Designing an antibody against a Streptococcus cuniculi DUF1310 protein

A site that mixes exposed backbone, greasy side chains and charges of both signs poses a chemical problem: a binder must cover the nonpolar patches while supplying partners for the polar groups it takes away from water. The DUF1310 family protein of Streptococcus cuniculi presented such a surface to an antibody Fv. All structures and all gains or losses in binding were computed, and none was checked by experiment.

Target: MCIIGALAGCGMNKENLTKEQQDRIVDEIIQNYTISSIQFTSFTKDRNTGSYYLKFTINDDEKLQTGLVFSHIEELDDVAYNIGLSPVENFAMLERKKGDMVQEKIDIRITYLGD

Starting design: VH: EVQLVQSGAEVKKPGASVKVSCKASGYDFTDSYMYWVRQAPGQGLEWIGEIRPYKGKANFNEKFKSRATLTVDTSTSTAYLELSSLRSEDTAVYYCARLPPNSYWGQGTLVTVSS VL: DIQMTQSPSSLSASVGDRVTITCKASQNVLKYVAWFQQKPGKAPKGLIYSASKLESGVPSRFSGSGSGTDFTLTISSLQPEDFATYYCQQLFFSRWTFGQGTKVEIK

A model of the two together, with the target as the first chain:
Amino acid sequence: MCIIGALAGCGMNKENLTKEQQDRIVDEIIQNYTISSIQFTSFTKDRNTGSYYLKFTINDDEKLQTGLVFSHIEELDDVAYNIGLSPVENFAMLERKKGDMVQEKIDIRITYLGD
Amino acid sequence: EVQLVQSGAEVKKPGASVKVSCKASGYDFTDSYMYWVRQAPGQGLEWIGEIRPYKGKANFNEKFKSRATLTVDTSTSTAYLELSSLRSEDTAVYYCARLPPNSYWGQGTLVTVSS
Amino acid sequence: DIQMTQSPSSLSASVGDRVTITCKASQNVLKYVAWFQQKPGKAPKGLIYSASKLESGVPSRFSGSGSGTDFTLTISSLQPEDFATYYCQQLFFSRWTFGQGTKVEIK
């Protein structure tokens, strides 16, 4: 088992993610989903593949844990094209219905990496 | 009865485009996500992208993002994959599929790219 | 992308044998692994989802187990119709990657 901060032999490095980048991810999520909270739990880079992994939990519900994969750090500046939450069956009931308004972020409890 | 029926085989020259259709029946097309997978001869399965028919928004494997387009026509319950700037390595069987649980796969569409 | 590594790449077995195929994910994918069967010239067919749950209509000789990074598909008593290639797939992270496949041949 790899431990956060232990790099040798694991191939995963802890990476920095700004609050602005995390906010942008929330902005994209709420275009498609209605949520009450999001807790960002890790952001790492796999040295073997070069991929970035961002993990978070929705609504404090362990069944609503998920992750996103990015090929390049720059995708975090363009995240609007990249958000569908998996596994799909767990998040389907949270999908925003046609005609519903996009919620405001002030109504969402956000726990940032490092908080 | 759930069915995913794909368009017929295609032969294309390098540099051309191909558009594969996938007609769904036996379920509410807007309730399920559709994803596209290809399989080159003698090779494994490779995810191309996904589309949410209700919202029409697609996500892509980075490898295909610049060349692939996913669309839907909800009035005919049909999904489309268009792949441009074809190369010989794009020769494959292309599948549309519905995710687990209750997964279903189209019969596949062979696209052959040759000079 | 998440690498899904299957073992073995191929195996030969007799009717009635217990067959075990493993799949290792490069990241913790919790329990969100599916297994598919593909016969030559045919589309894949879903067998298992969420590591251990059978899809509708799948024979009970198929079972799945595992969580985190290590997953197993088991066929308790191999039948002639089970000759096929089997794939695992992670469905936890975006970009749903497949294993390279395991070909099961009858001796």

HC and LC mark the antibody's heavy and light chains, each numbered sequentially, and residues without either label belong to the target. Each trial was compared with the parent sequence, the best design up to that point.

The first trial, LC S50Y with LC L91M, was strongly disfavored by the calculation. LC Ser50 had only grazed Glu89, and LC Leu91 had brushed Ser86 and Pro87. The variant could not be placed reliably, so contacts offered no explanation.

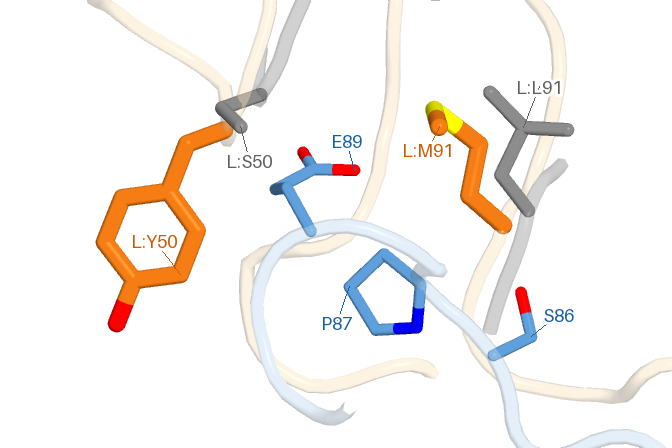
LC L91M and LC S50Y near Ser86, Pro87 and Glu89, with old side chains gray, new ones orange and target residues blue. The close-ups each come from a single predicted structure, whose polar contacts are dashed; the text counts only contacts that most of the models share.

With HC K55W and LC F92R, the modelled interaction became much weaker. HC Lys55 had hydrogen-bonded to the Asn32 backbone, and LC Phe92 had rested against Gln65 and Thr66. No trustworthy pose emerged, and either mutation could have been responsible.

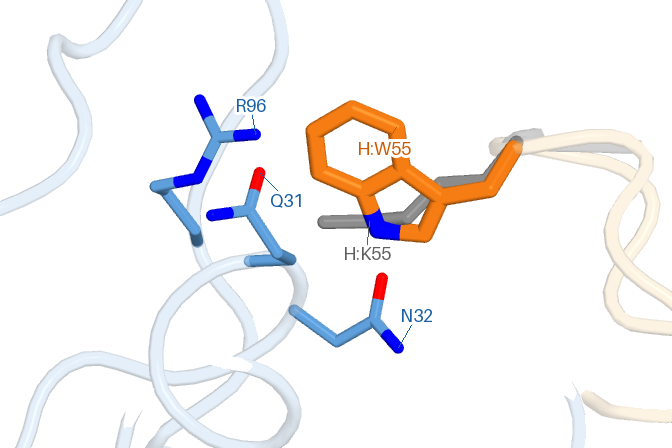
HC K55W near Gln31, Asn32 and Arg96, with the variant laid onto the parent's pose.

HC Y33L plus LC Y32L was also heavily disfavored. HC Tyr33 had touched Val88 and hydrogen-bonded to Glu95, while LC Tyr32 had covered Pro87 and bonded to Asn90. Leucine offers neither ring nor hydroxyl, which may explain the loss, although the new pose was uncertain.

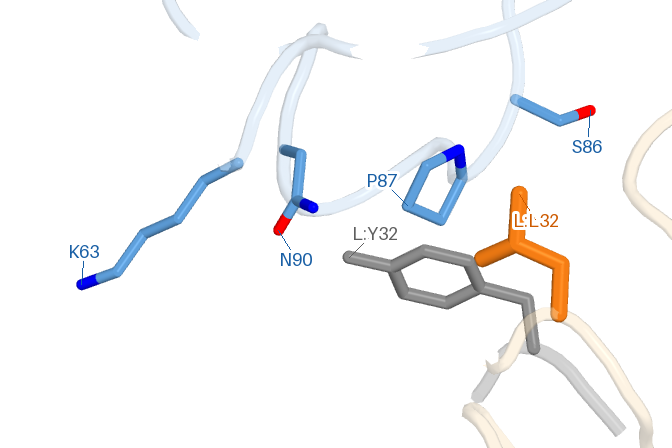
LC Y32L near Lys63, Ser86, Pro87 and Asn90.

The calculation disfavored HC Y33K with HC K55Y. HC Tyr55 lay against Arg96 and bonded to its backbone, removing a clash of like charges. However, HC Lys33 only skimmed Gly84 and Leu85, giving up the Val88 and Glu95 contacts. A positive charge there did not guarantee a salt bridge.

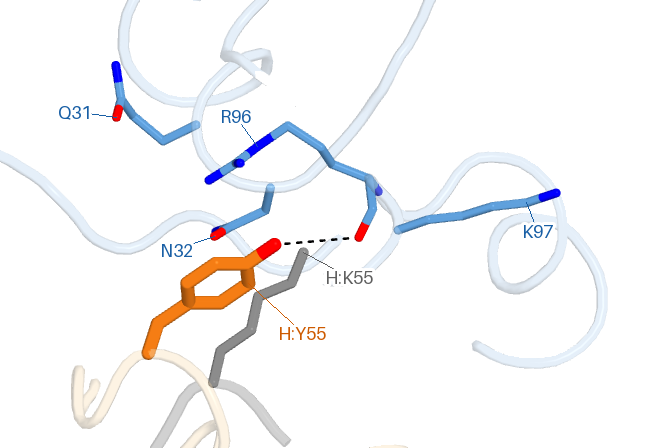
HC K55Y near Gln31, Asn32, Arg96 and Lys97.

HC K55R and HC A58T left the modelled interaction essentially unchanged. HC Arg55 lost the Asn32 bond and remained near the positive Arg96. The backbone of HC Thr58 bonded to Asn82, while HC Asn59 lost contact with it. The starting design remained the parent sequence.

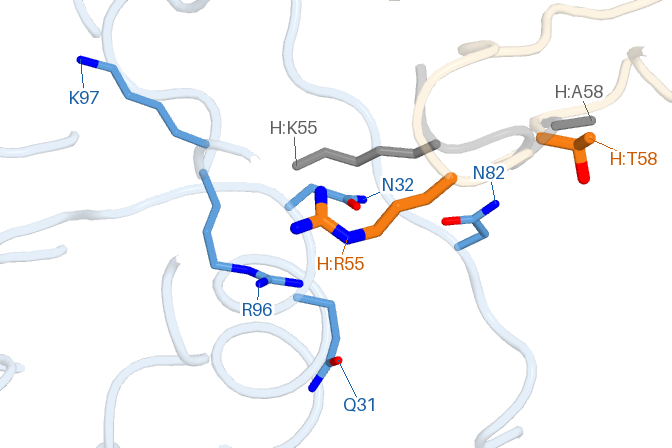
HC K55R and HC A58T near Gln31, Asn32, Asn82 and Arg96.

Combining HC Y54F with LC F93K made the modelled interaction far weaker, with no dependable pose. HC Tyr54 had leaned on Lys98. LC Phe93, in CDR-L3, had spread across Tyr53, Lys55, Gly67, Leu68 and Val69, a largely nonpolar patch probably ill suited to a buried charge.

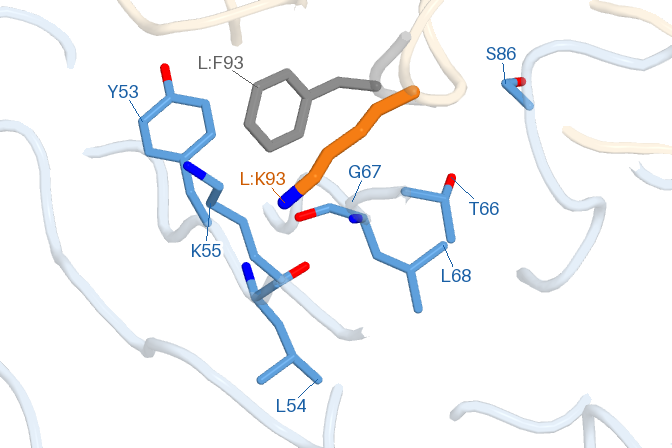
LC F93K near Tyr53, Lys55, Gly67 and Leu68, with the variant laid onto the parent's pose.

HC P100S with LC S94N was strongly favored by the calculation. In CDR-H3, proline had hardly reached Glu89, whereas HC Ser100 sat against it and made a hydrogen bond. LC Asn94 kept serine's bonds to the Gly67 and Val69 backbone and added contact with Leu68. The LC Leu91 backbone also bonded to Ser86, although LC Trp96 lost some packing. Small polar side chains plausibly improved the fit, but their contributions could not be separated. Both entered the parent sequence.

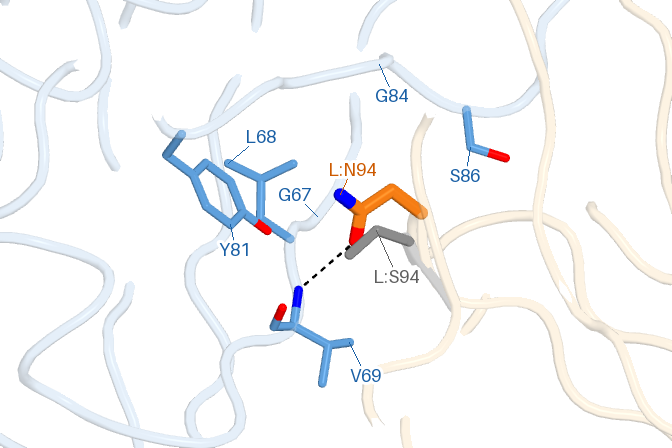
LC S94N near Gly67, Leu68, Val69 and Tyr81.

HC Y33R together with LC F93N was sharply disfavored. The pair removed the HC tyrosine's bonds to Tyr33 and Glu95 on the target, along with the LC ring over the Tyr53 patch. The model could not settle on a binding position.

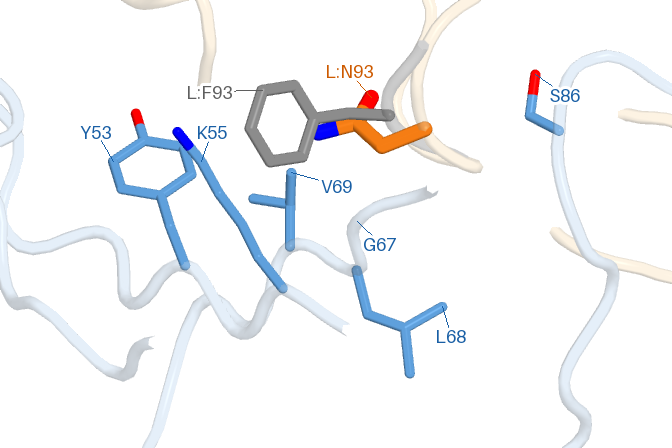
LC F93N near Tyr53, Lys55, Gly67 and Val69, with the variant laid onto the parent's pose.

When HC Y33R came with HC K55R, the modelled interaction grew stronger, and both were carried forward. HC Arg33 retained contact with Val88, touched Gly84 and exchanged the tyrosine's hydrogen bonds for one to the Leu85 backbone. HC Arg55 kept a bond that the lysine had been making to the Gln31 backbone. Arginine's broad hydrogen-bonding head seemed to suit these exposed carbonyls. Its acceptance here pointed to LC F93N as the likely problem in the preceding trial.

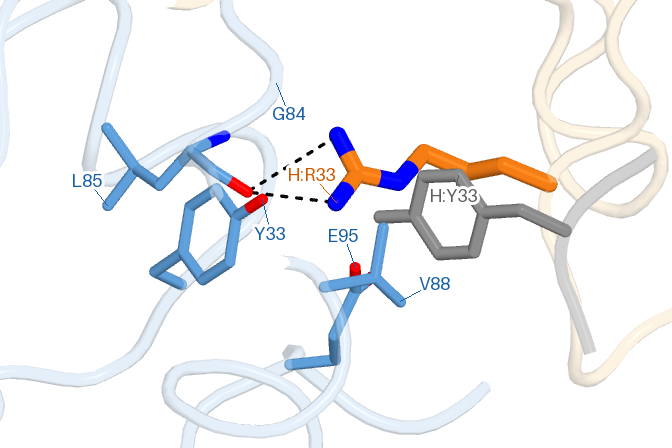
HC Y33R near the target's Tyr33, Gly84, Leu85, Val88 and Glu95.

The calculation favored HC Y54D with LC L91T, and this variant became the parent sequence. HC Asp54 gave up the Lys98 contact without gaining another, and LC Thr91 preserved the backbone bond to Ser86. The gains appeared elsewhere: HC Arg52 bonded to the backbones of Asn32 and Arg96, and HC Arg33 shifted to the Ile83 backbone, leaving Gly84, Leu85 and Val88. The benefit may therefore have been indirect.

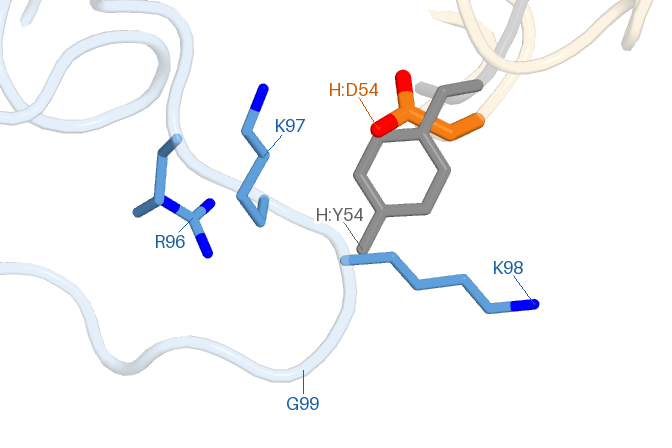
HC Y54D near Arg96, Lys97, Lys98 and Gly99.

The modelled interaction weakened with HC E50H and HC R52E. HC Glu50 had been marginal, and histidine made no lasting contact. HC Glu52 merely brushed Asn82 and Gly84, losing arginine's bonds to Asn32 and Arg96 and its salt bridge with Glu95. An acid probably suited this cluster of hydrogen-bond acceptors poorly.

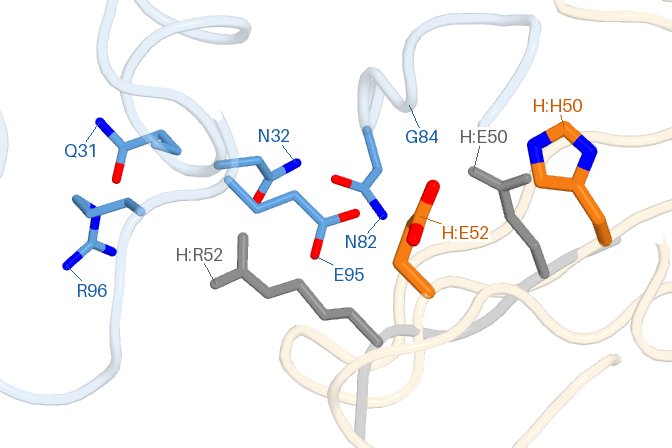
HC R52E and HC E50H near Asn32, Asn82, Gly84, Glu95 and Arg96.

HC L99H and LC F93H were strongly disfavored. HC His99 grazed Val88, as leucine had. LC His93 kept the ring contacts and added a bond to the Gly67 backbone, but HC Arg33 lost Ile83, HC Arg55 lost its Asn32 bond and LC Tyr49 left Glu89. Burying a more polar ring may have been costly, though local contacts did not explain so large a drop.

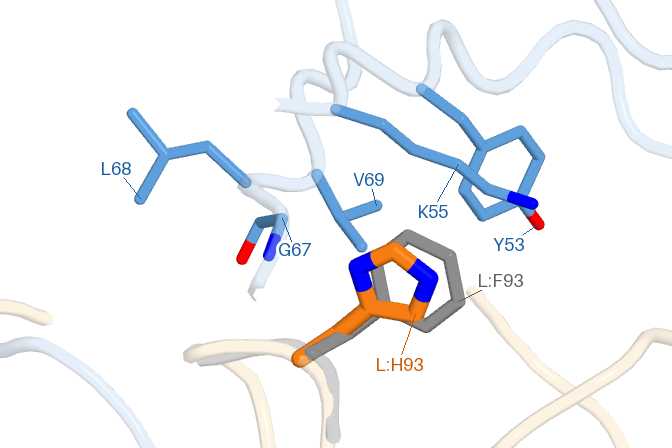
LC F93H near Tyr53, Lys55, Gly67 and Val69.

HC N59E with LC Y32H gave a much weaker modelled interaction. HC Glu59 pressed closer to Tyr81 and Asn82. LC His32 stayed on Pro87 but traded the Asn90 bond for one to the Gln65 backbone, and LC Lys53 came near the like-charged Lys63. As with leucine earlier, losing tyrosine's reach to Asn90 may have mattered.

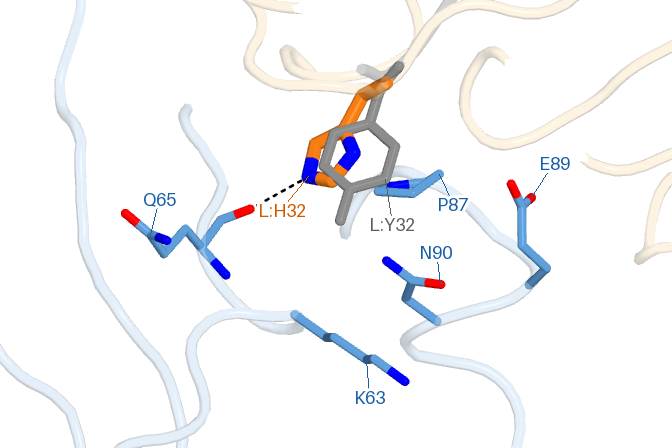
LC Y32H near Lys63, Gln65, Pro87 and Asn90.

The calculation strongly disfavored HC N59Q plus LC N94W. HC Gln59 rested on Tyr81. LC Trp94 kept Gly67 and Leu68 and reached Tyr81, Asn82 and Gly84, but lost the Val69 backbone bond that both serine and asparagine had supplied. LC Arg95 also left Val69. The extra bulk apparently could not replace that polar anchor.

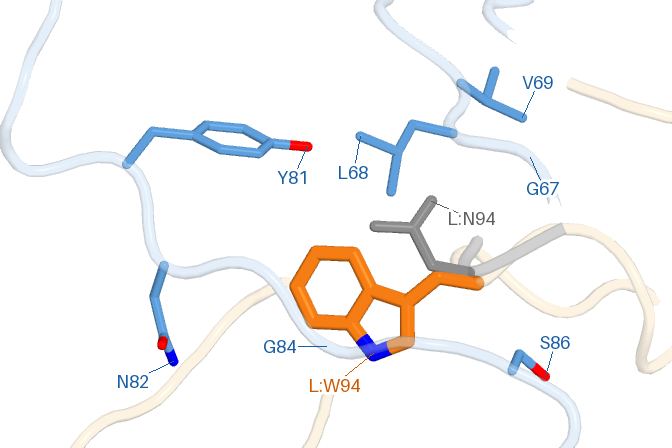
LC N94W near Gly67, Leu68, Val69, Tyr81 and Asn82.

With HC E50S and LC S50R, the modelled interaction got weaker. HC Ser50 had no stable partner. LC Ser50 had by now been hydrogen-bonding to Glu89, whereas arginine only skimmed Glu89 and Asn90, and LC Tyr49 lost Glu89 too. Despite its complementary charge, arginine was perhaps too long.

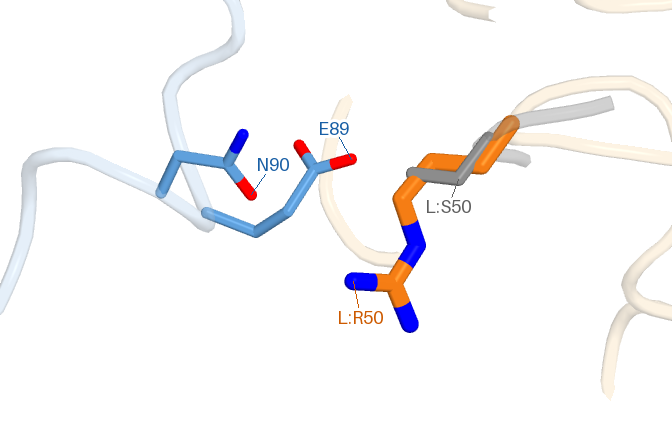
LC S50R near Glu89 and Asn90.

HC R33Y and HC R52S were disfavored by the calculation. Both arginines had formed salt bridges with Glu95 and bonded to the target backbone. HC Tyr33 simply lay against Glu95, and HC Ser52 held no persistent contact, suggesting that this region needed charged hydrogen-bond donors.

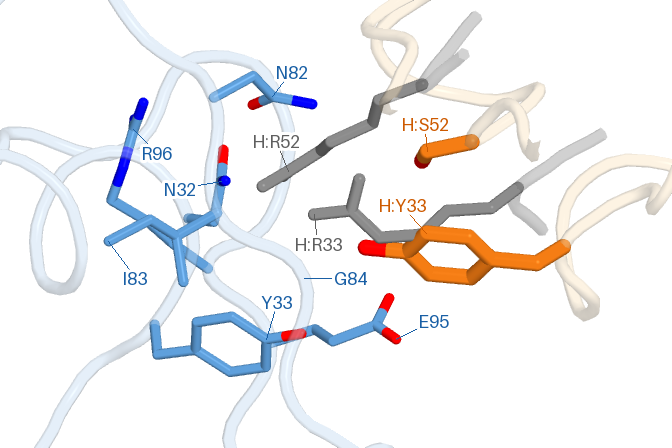
HC R33Y and HC R52S near Asn32, Ile83, Glu95 and Arg96.

The best design carried HC Y33R, Y54D, K55R and P100S with LC L91T and S94N. Its modelled interaction was much stronger than that of the start, and its interface was predicted with confidence.

Final design: VH: EVQLVQSGAEVKKPGASVKVSCKASGYDFTDSRMYWVRQAPGQGLEWIGEIRPDRGKANFNEKFKSRATLTVDTSTSTAYLELSSLRSEDTAVYYCARLSPNSYWGQGTLVTVSS VL: DIQMTQSPSSLSASVGDRVTITCKASQNVLKYVAWFQQKPGKAPKGLIYSASKLESGVPSRFSGSGSGTDFTLTISSLQPEDFATYYCQQTFFNRWTFGQGTKVEIK

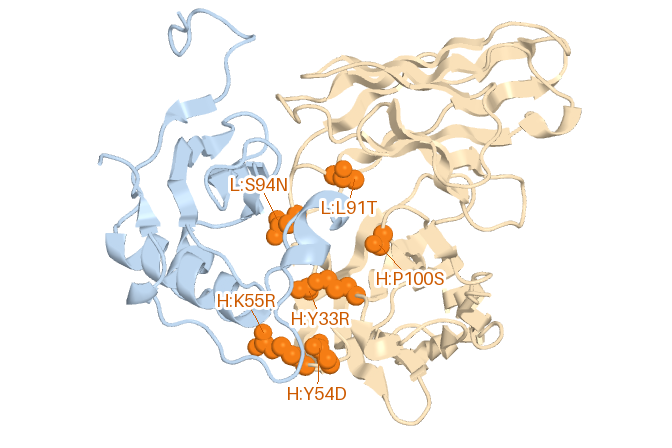
The final complex, with the target pale blue, the binder pale orange and side chains that differ from the start as orange spheres.

Because mutations came in pairs, the preferences at single positions remained inferences. On the light chain, the predictions favored a nonpolar ring at LC Phe93 over Tyr53, Lys55 and Val69, a compact polar residue at LC Asn94 along the Gly67 to Val69 strand, and LC Tyr32 spanning Pro87 and Asn90. On the heavy chain, they favored HC Arg33 and HC Arg52 around Glu95 and nearby backbone carbonyls, with HC Arg55 accepted beside Gln31 and Asn32. Near Glu89, they favored small hydroxyl side chains, HC Ser100 and LC Ser50. They argued against polar replacements for LC Phe93, bulk in place of either LC Asn94 or LC Ser50, shortening LC Tyr32, and removing or reversing the charge of HC Arg52.